# Designing a minibinder for a carboxypeptidase regulatory-like domain

The target is a carboxypeptidase regulatory-like domain-containing protein from Pirellulaceae.

Target sequence: MTGVVTKDGEPLGSVMVFFMPDPEKGNDGSMSRATTDSEGRYSLVFTGDGSTPGAVVGWHCVTVEDIASENFRGAGRPPEPRVGGVYMDPSHTPLKVEVVDGEQTIDLEVVGK

Starting binder: QFFHLNEKREKAAEKFLKRYLNKHRKAIRRRVKRRRGLSDDDDDDEEVDREVDRIIDNNIRELKRYWRERRQ

All structures and binding effects here are computed, and it would take experiments to confirm them.

## L17N/L63F

Problem: Binder L17, in helix 1, rests against target M20 and M31, while binder L63, in helix 2, meets target F18. What happens when the first turns polar and the second aromatic?

Solution: Computed binding goes down, so the starting binder remains the parent sequence. The variant cannot be placed reliably on the target. Lost hydrophobic contact at 17 or crowding at 63 could be responsible.

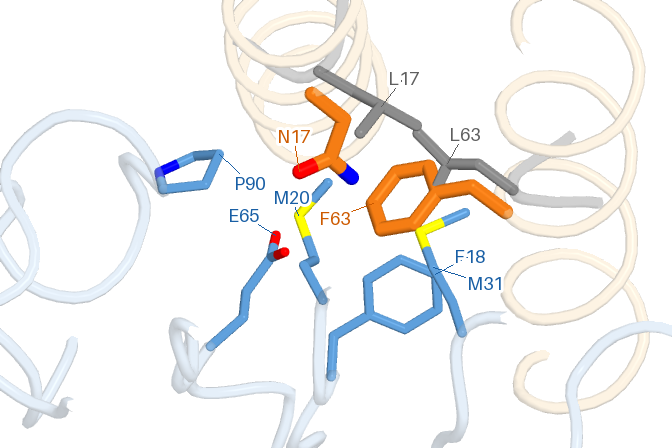
L17N/L63F near target F18, M20 and M31, with old side chains in gray, new ones in orange and target residues in blue. These views use one predicted model apiece and draw its polar contacts as dashes; the text follows the consensus of the predictions, so the two can differ.

## H24Y/Y66K

Problem: Binder H24 touches target P23 and hydrogen-bonds to target E24. Binder Y66 lies against target M16, F18 and R33. Can tyrosine and lysine take their respective places?

Solution: The variant is predicted to bind far worse and is dropped. Its binding arrangement is uncertain. Lysine plausibly suits neither the hydrophobic patch nor the positive target R33, but H24Y may also contribute.

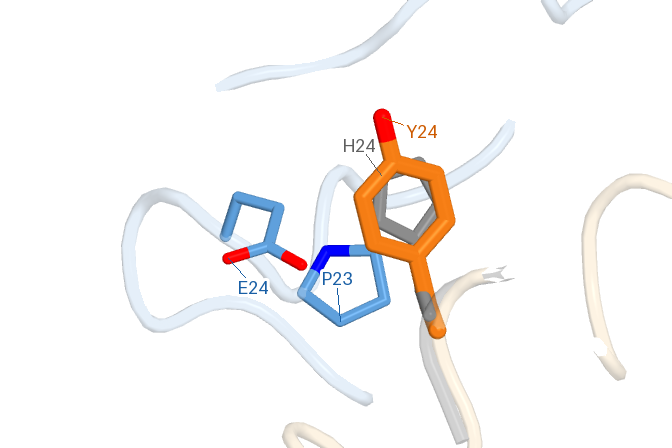
H24Y overlaid on the earlier design's pose, beside target P23 and E24.

## F16R

Problem: Binder F16, in helix 1, contacts target M88 and D89. Does this site prefer an aromatic ring or a positive charge?

Solution: Computed binding goes up, and F16R joins the parent sequence. Arginine keeps both contacts, adding a salt bridge to target E65 and a hydrogen bond to the backbone of target M88. Binder Y66 also gains hydrogen bonds to target T35. The acidic surroundings of position 16 probably favor the positive charge.

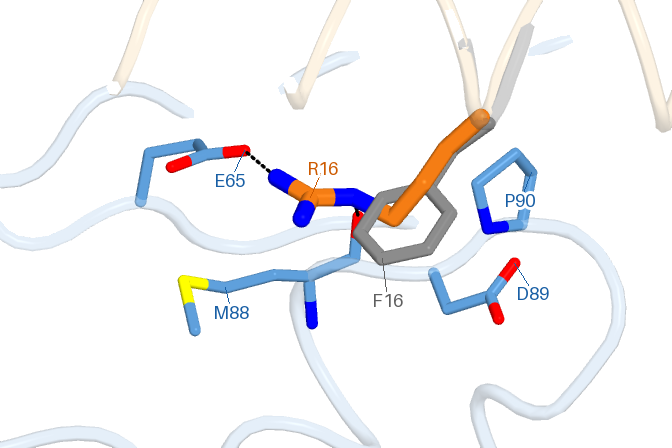
F16R with target E65, M88, D89 and P90.

## E62K/R65W

Problem: In helix 2, binder E62 touches target T47, and binder R65 only grazes target T47 and G48. What follows from reversing one charge and replacing the other with a large ring?

Solution: Computed binding is about the same, and the parent sequence stands. Binder K62 still meets target T47 and hydrogen-bonds to target S30, while binder W65 finds no lasting partner. Neither original side chain appears essential.

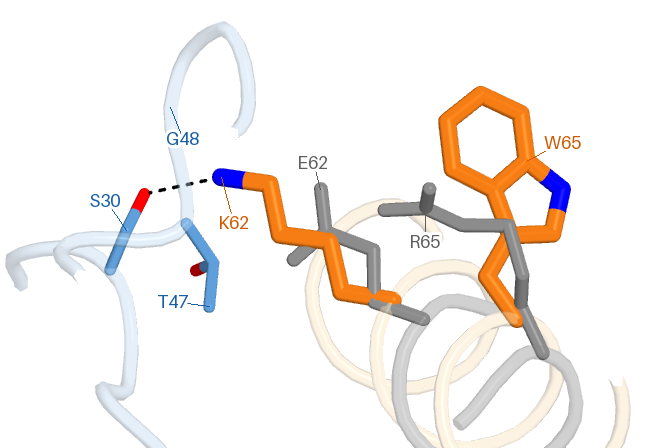
E62K/R65W near target S30, T47 and G48.

## I28W/E62S

Problem: Binder I28, in helix 1, sits against target P23, and binder E62 against target T47. What if the first grows and the second shrinks?

Solution: The pair is predicted to impair binding and is not kept. Both contacts survive, and binder W28 also reaches target D28. However, binder R9 and Y66 lose hydrogen bonds to the target backbone. The bulky ring may shift the binder, although the two mutations are not separated here.

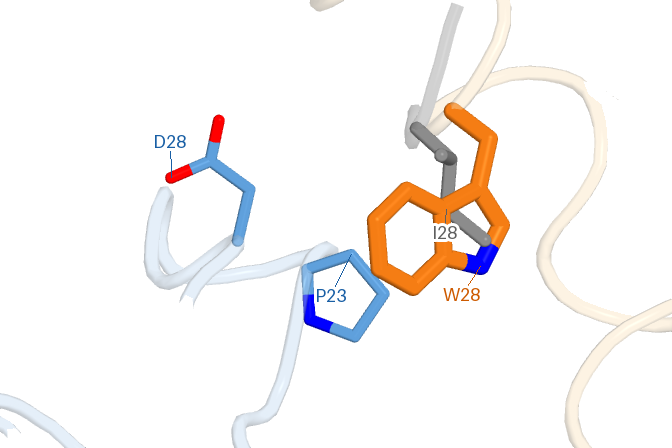
I28W beside target P23 and D28.

## R16E

Problem: Binder R16 pairs with target E65 and contacts target M88 and D89. How does the opposite charge fare?

Solution: Computed binding falls sharply, so R16 stays. No dependable model of the complex emerges, but repulsion from target E65 and D89 is a likely cause.

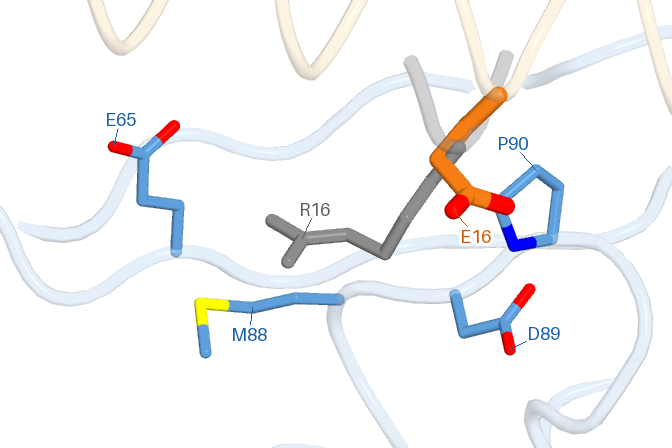
R16E with target E65, M88, D89 and P90.

## Y20R

Problem: Binder Y20, one helical turn beyond position 16, lies against target C61 and P90. Does arginine suit this position too?

Solution: Y20R is predicted to impair binding severely, and tyrosine is retained. Where the variant would sit is unclear. A flexible, charged side chain is probably a poor substitute for a ring on this nonpolar surface.

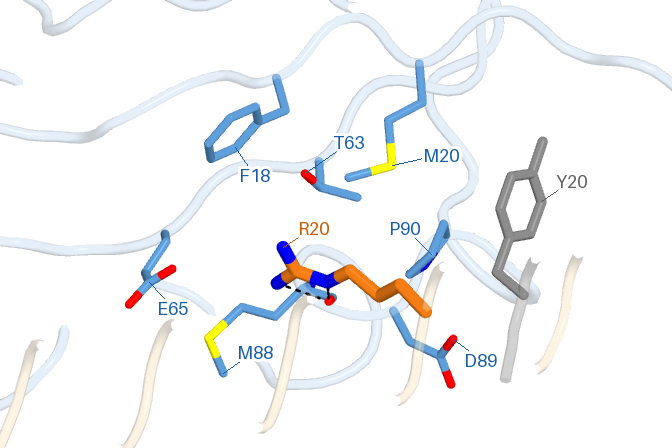
Y20R among target F18, M20, E65, M88, D89 and P90.

## F2N

Problem: Binder F2, at the start of helix 1, touches target F72. What does a small polar amide do here?

Solution: Predicted binding hardly moves, and the parent sequence keeps F2. Asparagine hydrogen-bonds to the backbone of target F72. That bond may offset the lost ring contact, or this end of the helix may contribute little.

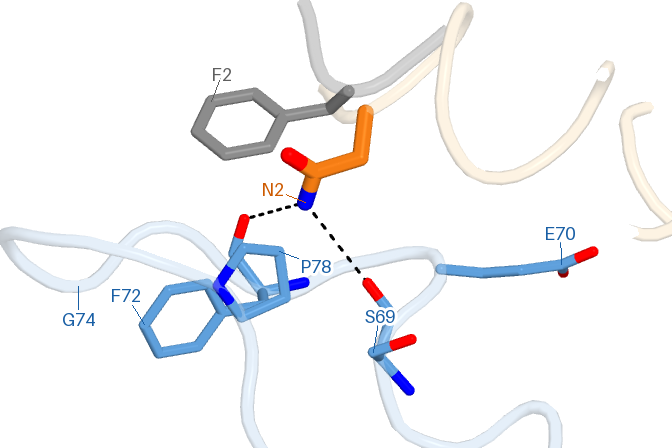
F2N near target S69, E70, F72 and P78.

## R35E

Problem: Binder R35, at the far end of helix 1, forms a salt bridge with target D28. Does the sign of its charge matter?

Solution: The variant is predicted to bind worse and is set aside. Glutamate makes no stable target contact, and binder R31 loses touch with target G26. This acidic loop appears to favor a positive partner.

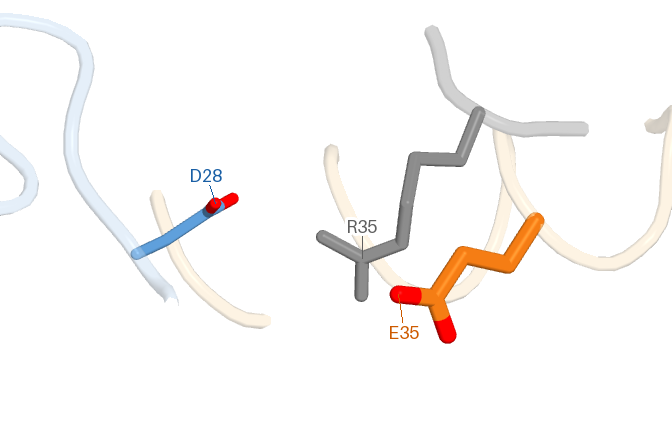
R35E beside target D28.

## R9S/R16F

Problem: Binder R9, in helix 1, hydrogen-bonds to target S69 and the backbone of target D66, while binder R16 pairs with target E65. What if the first becomes serine and the second returns to phenylalanine?

Solution: Computed binding goes down steeply, and both arginines stay. The variant has no trustworthy placement. Undoing F16R probably explains some of the drop, and serine may be too short to replace the bonds of R9, but its share is unknown.

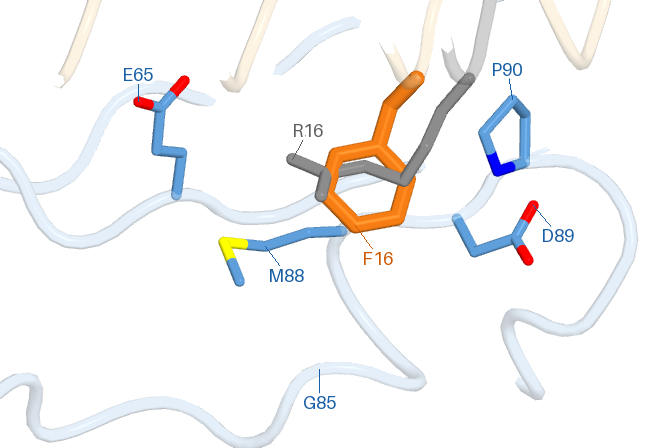
R16F with target E65, M88, D89 and P90.

## H24K/I55Y

Problem: Binder H24 contacts target P23 and E24, whereas binder I55, in helix 2, has no consistent target contact. What comes of lysine at 24 and tyrosine at 55?

Solution: Together they are predicted to improve binding, and both enter the parent sequence. Binder K24 forms salt bridges with target D22 and E24. Binder Y55 hydrogen-bonds to the backbone of target D28 and G29. A full positive charge and a longer polar reach both seem to suit this loop, so neither can claim the gain alone.

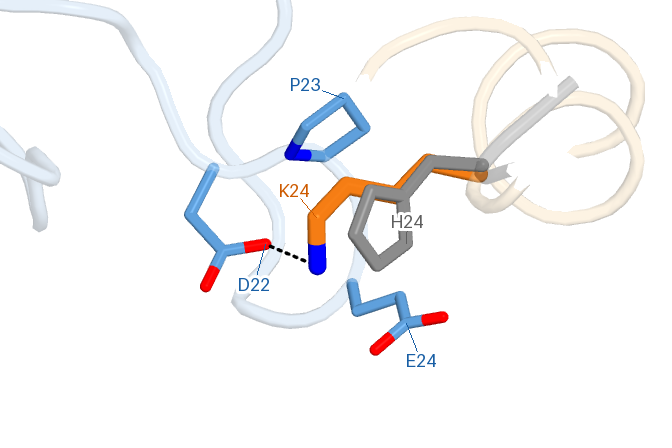
H24K beside target D22, P23 and E24.

## I28V

Problem: Binder I28 leans on target P23. What is the effect of trimming it by one carbon?

Solution: There is little change in computed binding, and I28 remains. Valine still reaches target P23, suggesting that a modest aliphatic side chain is enough.

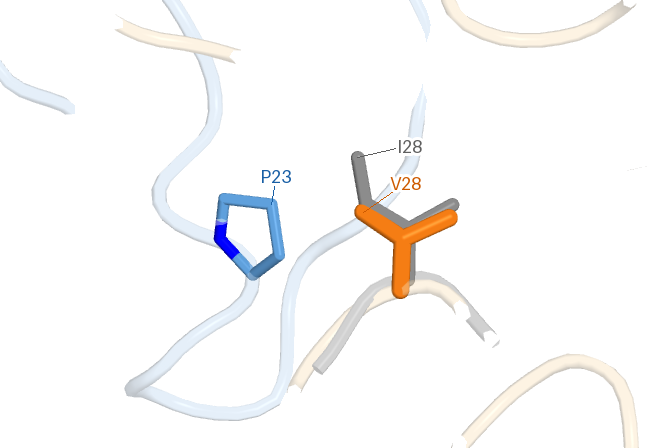
I28V beside target P23.

## E62Y

Problem: Binder E62 rests on target T47. How does an aromatic side chain compare?

Solution: The variant is predicted to bind about as well, leaving the parent sequence unchanged. Tyrosine touches both target T47 and G48, but this position seems fairly indifferent to side-chain chemistry.

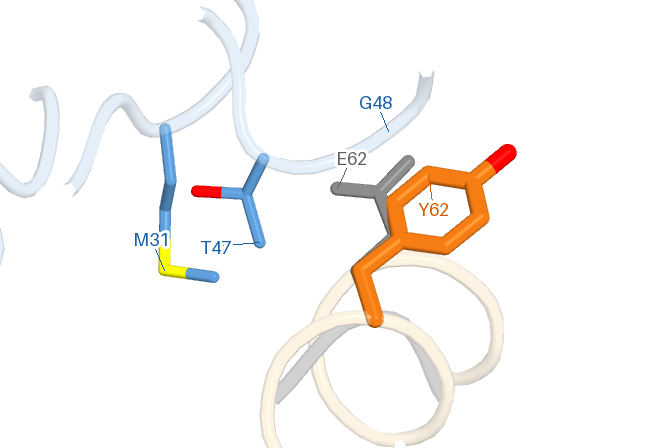
E62Y near target M31, T47 and G48.

## W67M

Problem: Binder W67, in helix 2, contacts target M16 and E65. What happens when its rigid rings give way to a flexible chain?

Solution: Computed binding rises, and W67M is carried forward. Methionine touches only target M16, while binder R16 regains its hydrogen bond to the backbone of target M88. The slimmer side chain may let the interface settle, though its own contacts do not explain the gain.

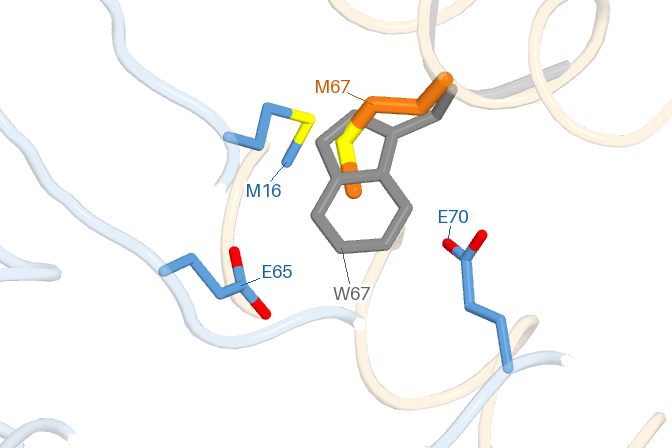
W67M with target M16, E65 and E70.

## R16Q/Y66W

Problem: Binder R16 engages target E65, M88 and D89. Binder Y66 covers target M16, F18 and R33 and hydrogen-bonds to target T35. How do a neutral amide at 16 and a larger ring at 66 perform?

Solution: This variant is predicted to bind worse, and neither mutation is adopted. Binder Q16 touches only target D89. Binder W66 keeps the packing and reaches target T47, but lacks the bond to target T35. Losing the salt bridge fits the other results at 16, although Y66W may share the cost.

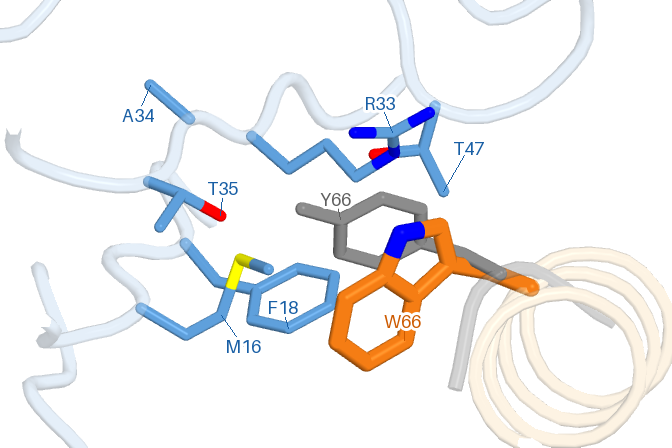
Y66W among target M16, F18, R33, T35 and T47.

## Y20F

Problem: Binder Y20 lies on target C61 and P90 and, in the current parent sequence, hydrogen-bonds to the backbone of target P21. How much does its hydroxyl matter?

Solution: Computed binding stays roughly level, and Y20 is kept. Phenylalanine loses the hydrogen bond but preserves the packing and also touches target S91. Taken with Y20R, this suggests that the ring matters more than the hydroxyl.

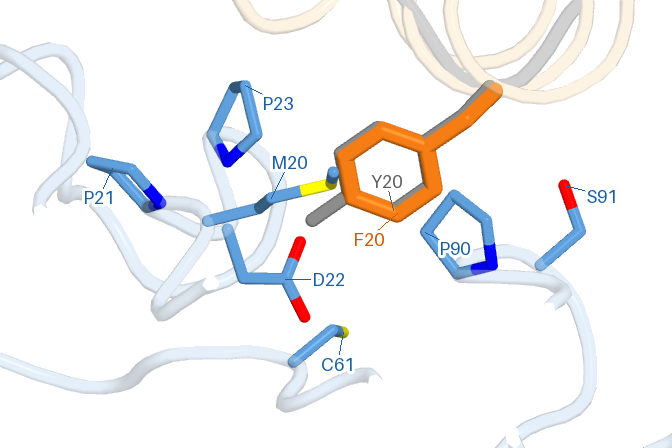
Y20F near target P21, C61, P90 and S91.

## N6L/N59M

Problem: Binder N6, in helix 1, just brushes target E70, and binder N59, in helix 2, makes only slight contact with target M31. What if both become hydrophobic?

Solution: The variant is predicted to bind better and becomes the parent sequence. Binder L6 settles against target E70 and binder M59 against target M31, which binder L17 no longer touches. Nonpolar packing on the methionine and on the glutamate's carbon stem may help, but either mutation could carry the effect.

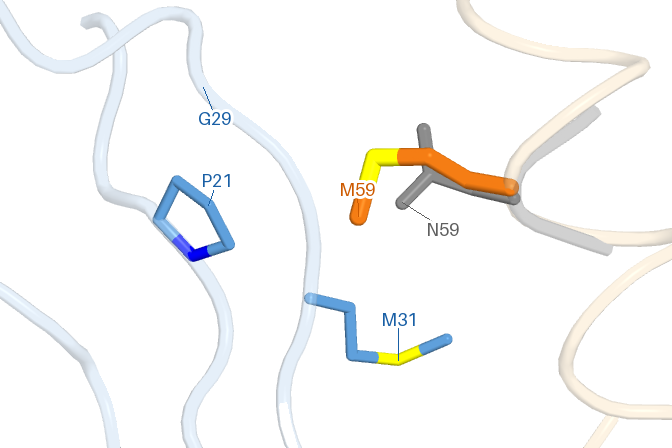
N59M near target P21, G29 and M31.

## L17I

Problem: Binder L17 sits against target M20. Does moving the side chain's branch point make a difference?

Solution: L17I is predicted to impair binding, so leucine stays. Isoleucine still meets target M20, while binder K24 loses its packing against target D22. These contacts leave the result largely unexplained; branching next to the backbone may fit this helix less well.

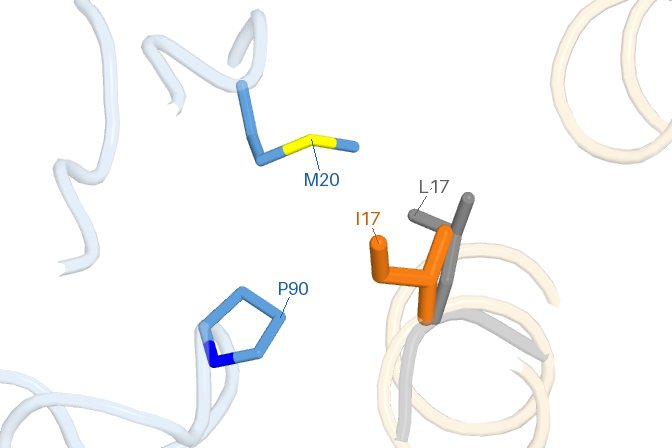
L17I with target M20 and P90.

## What this target wants from a binder

The best design carries N6L/F16R/H24K/I55Y/N59M/W67M. It is predicted to bind far better than the starting binder, with a confidently modelled interface.

Final sequence: QFFHLLEKREKAAEKRLKRYLNKKRKAIRRRVKRRRGLSDDDDDDEEVDREVDRYIDNMIRELKRYMRERRQ

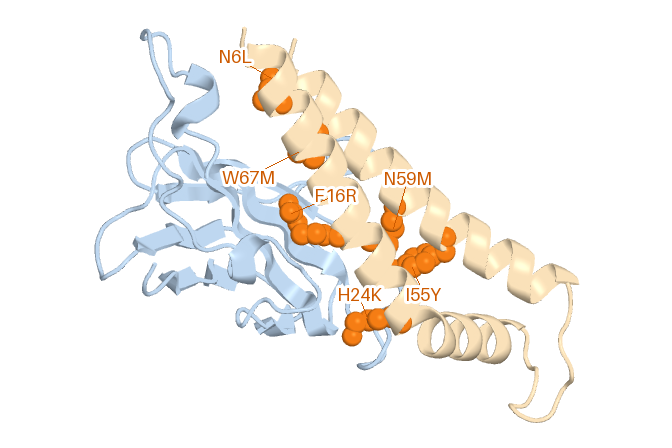
The final complex, with the target in pale blue, the binder in pale orange and side chains that differ from the start as orange spheres.

The predictions favor positive charges along helix 1, facing the target's acidic residues. Binder R9 and R16 pair with target E65, binder R19 with target D89, binder K24 with target D22 and E24, and binder R31 and R35 with target D28. Single mutations support this most directly at 16 and 35.

Between those charges, the predictions favor leucine at binder position 17, an aromatic ring at 20 and a modest aliphatic side chain at 28. On helix 2, binder L63, Y66 and M67 cover the patch formed by target M16 and F18, with methionine preferred over tryptophan at 67. Binder L6, Y55 and M59 add contacts, though each arrives in a paired mutation. Binder positions 2, 62 and 65 appear tolerant.

The changes to avoid, by these predictions, are negative charge at binder positions 16 or 35, arginine at 20 and isoleucine at 17. Asparagine at 17, tryptophan at 28 and lysine at 66 are also suspect, although the evidence against them comes only from paired mutations.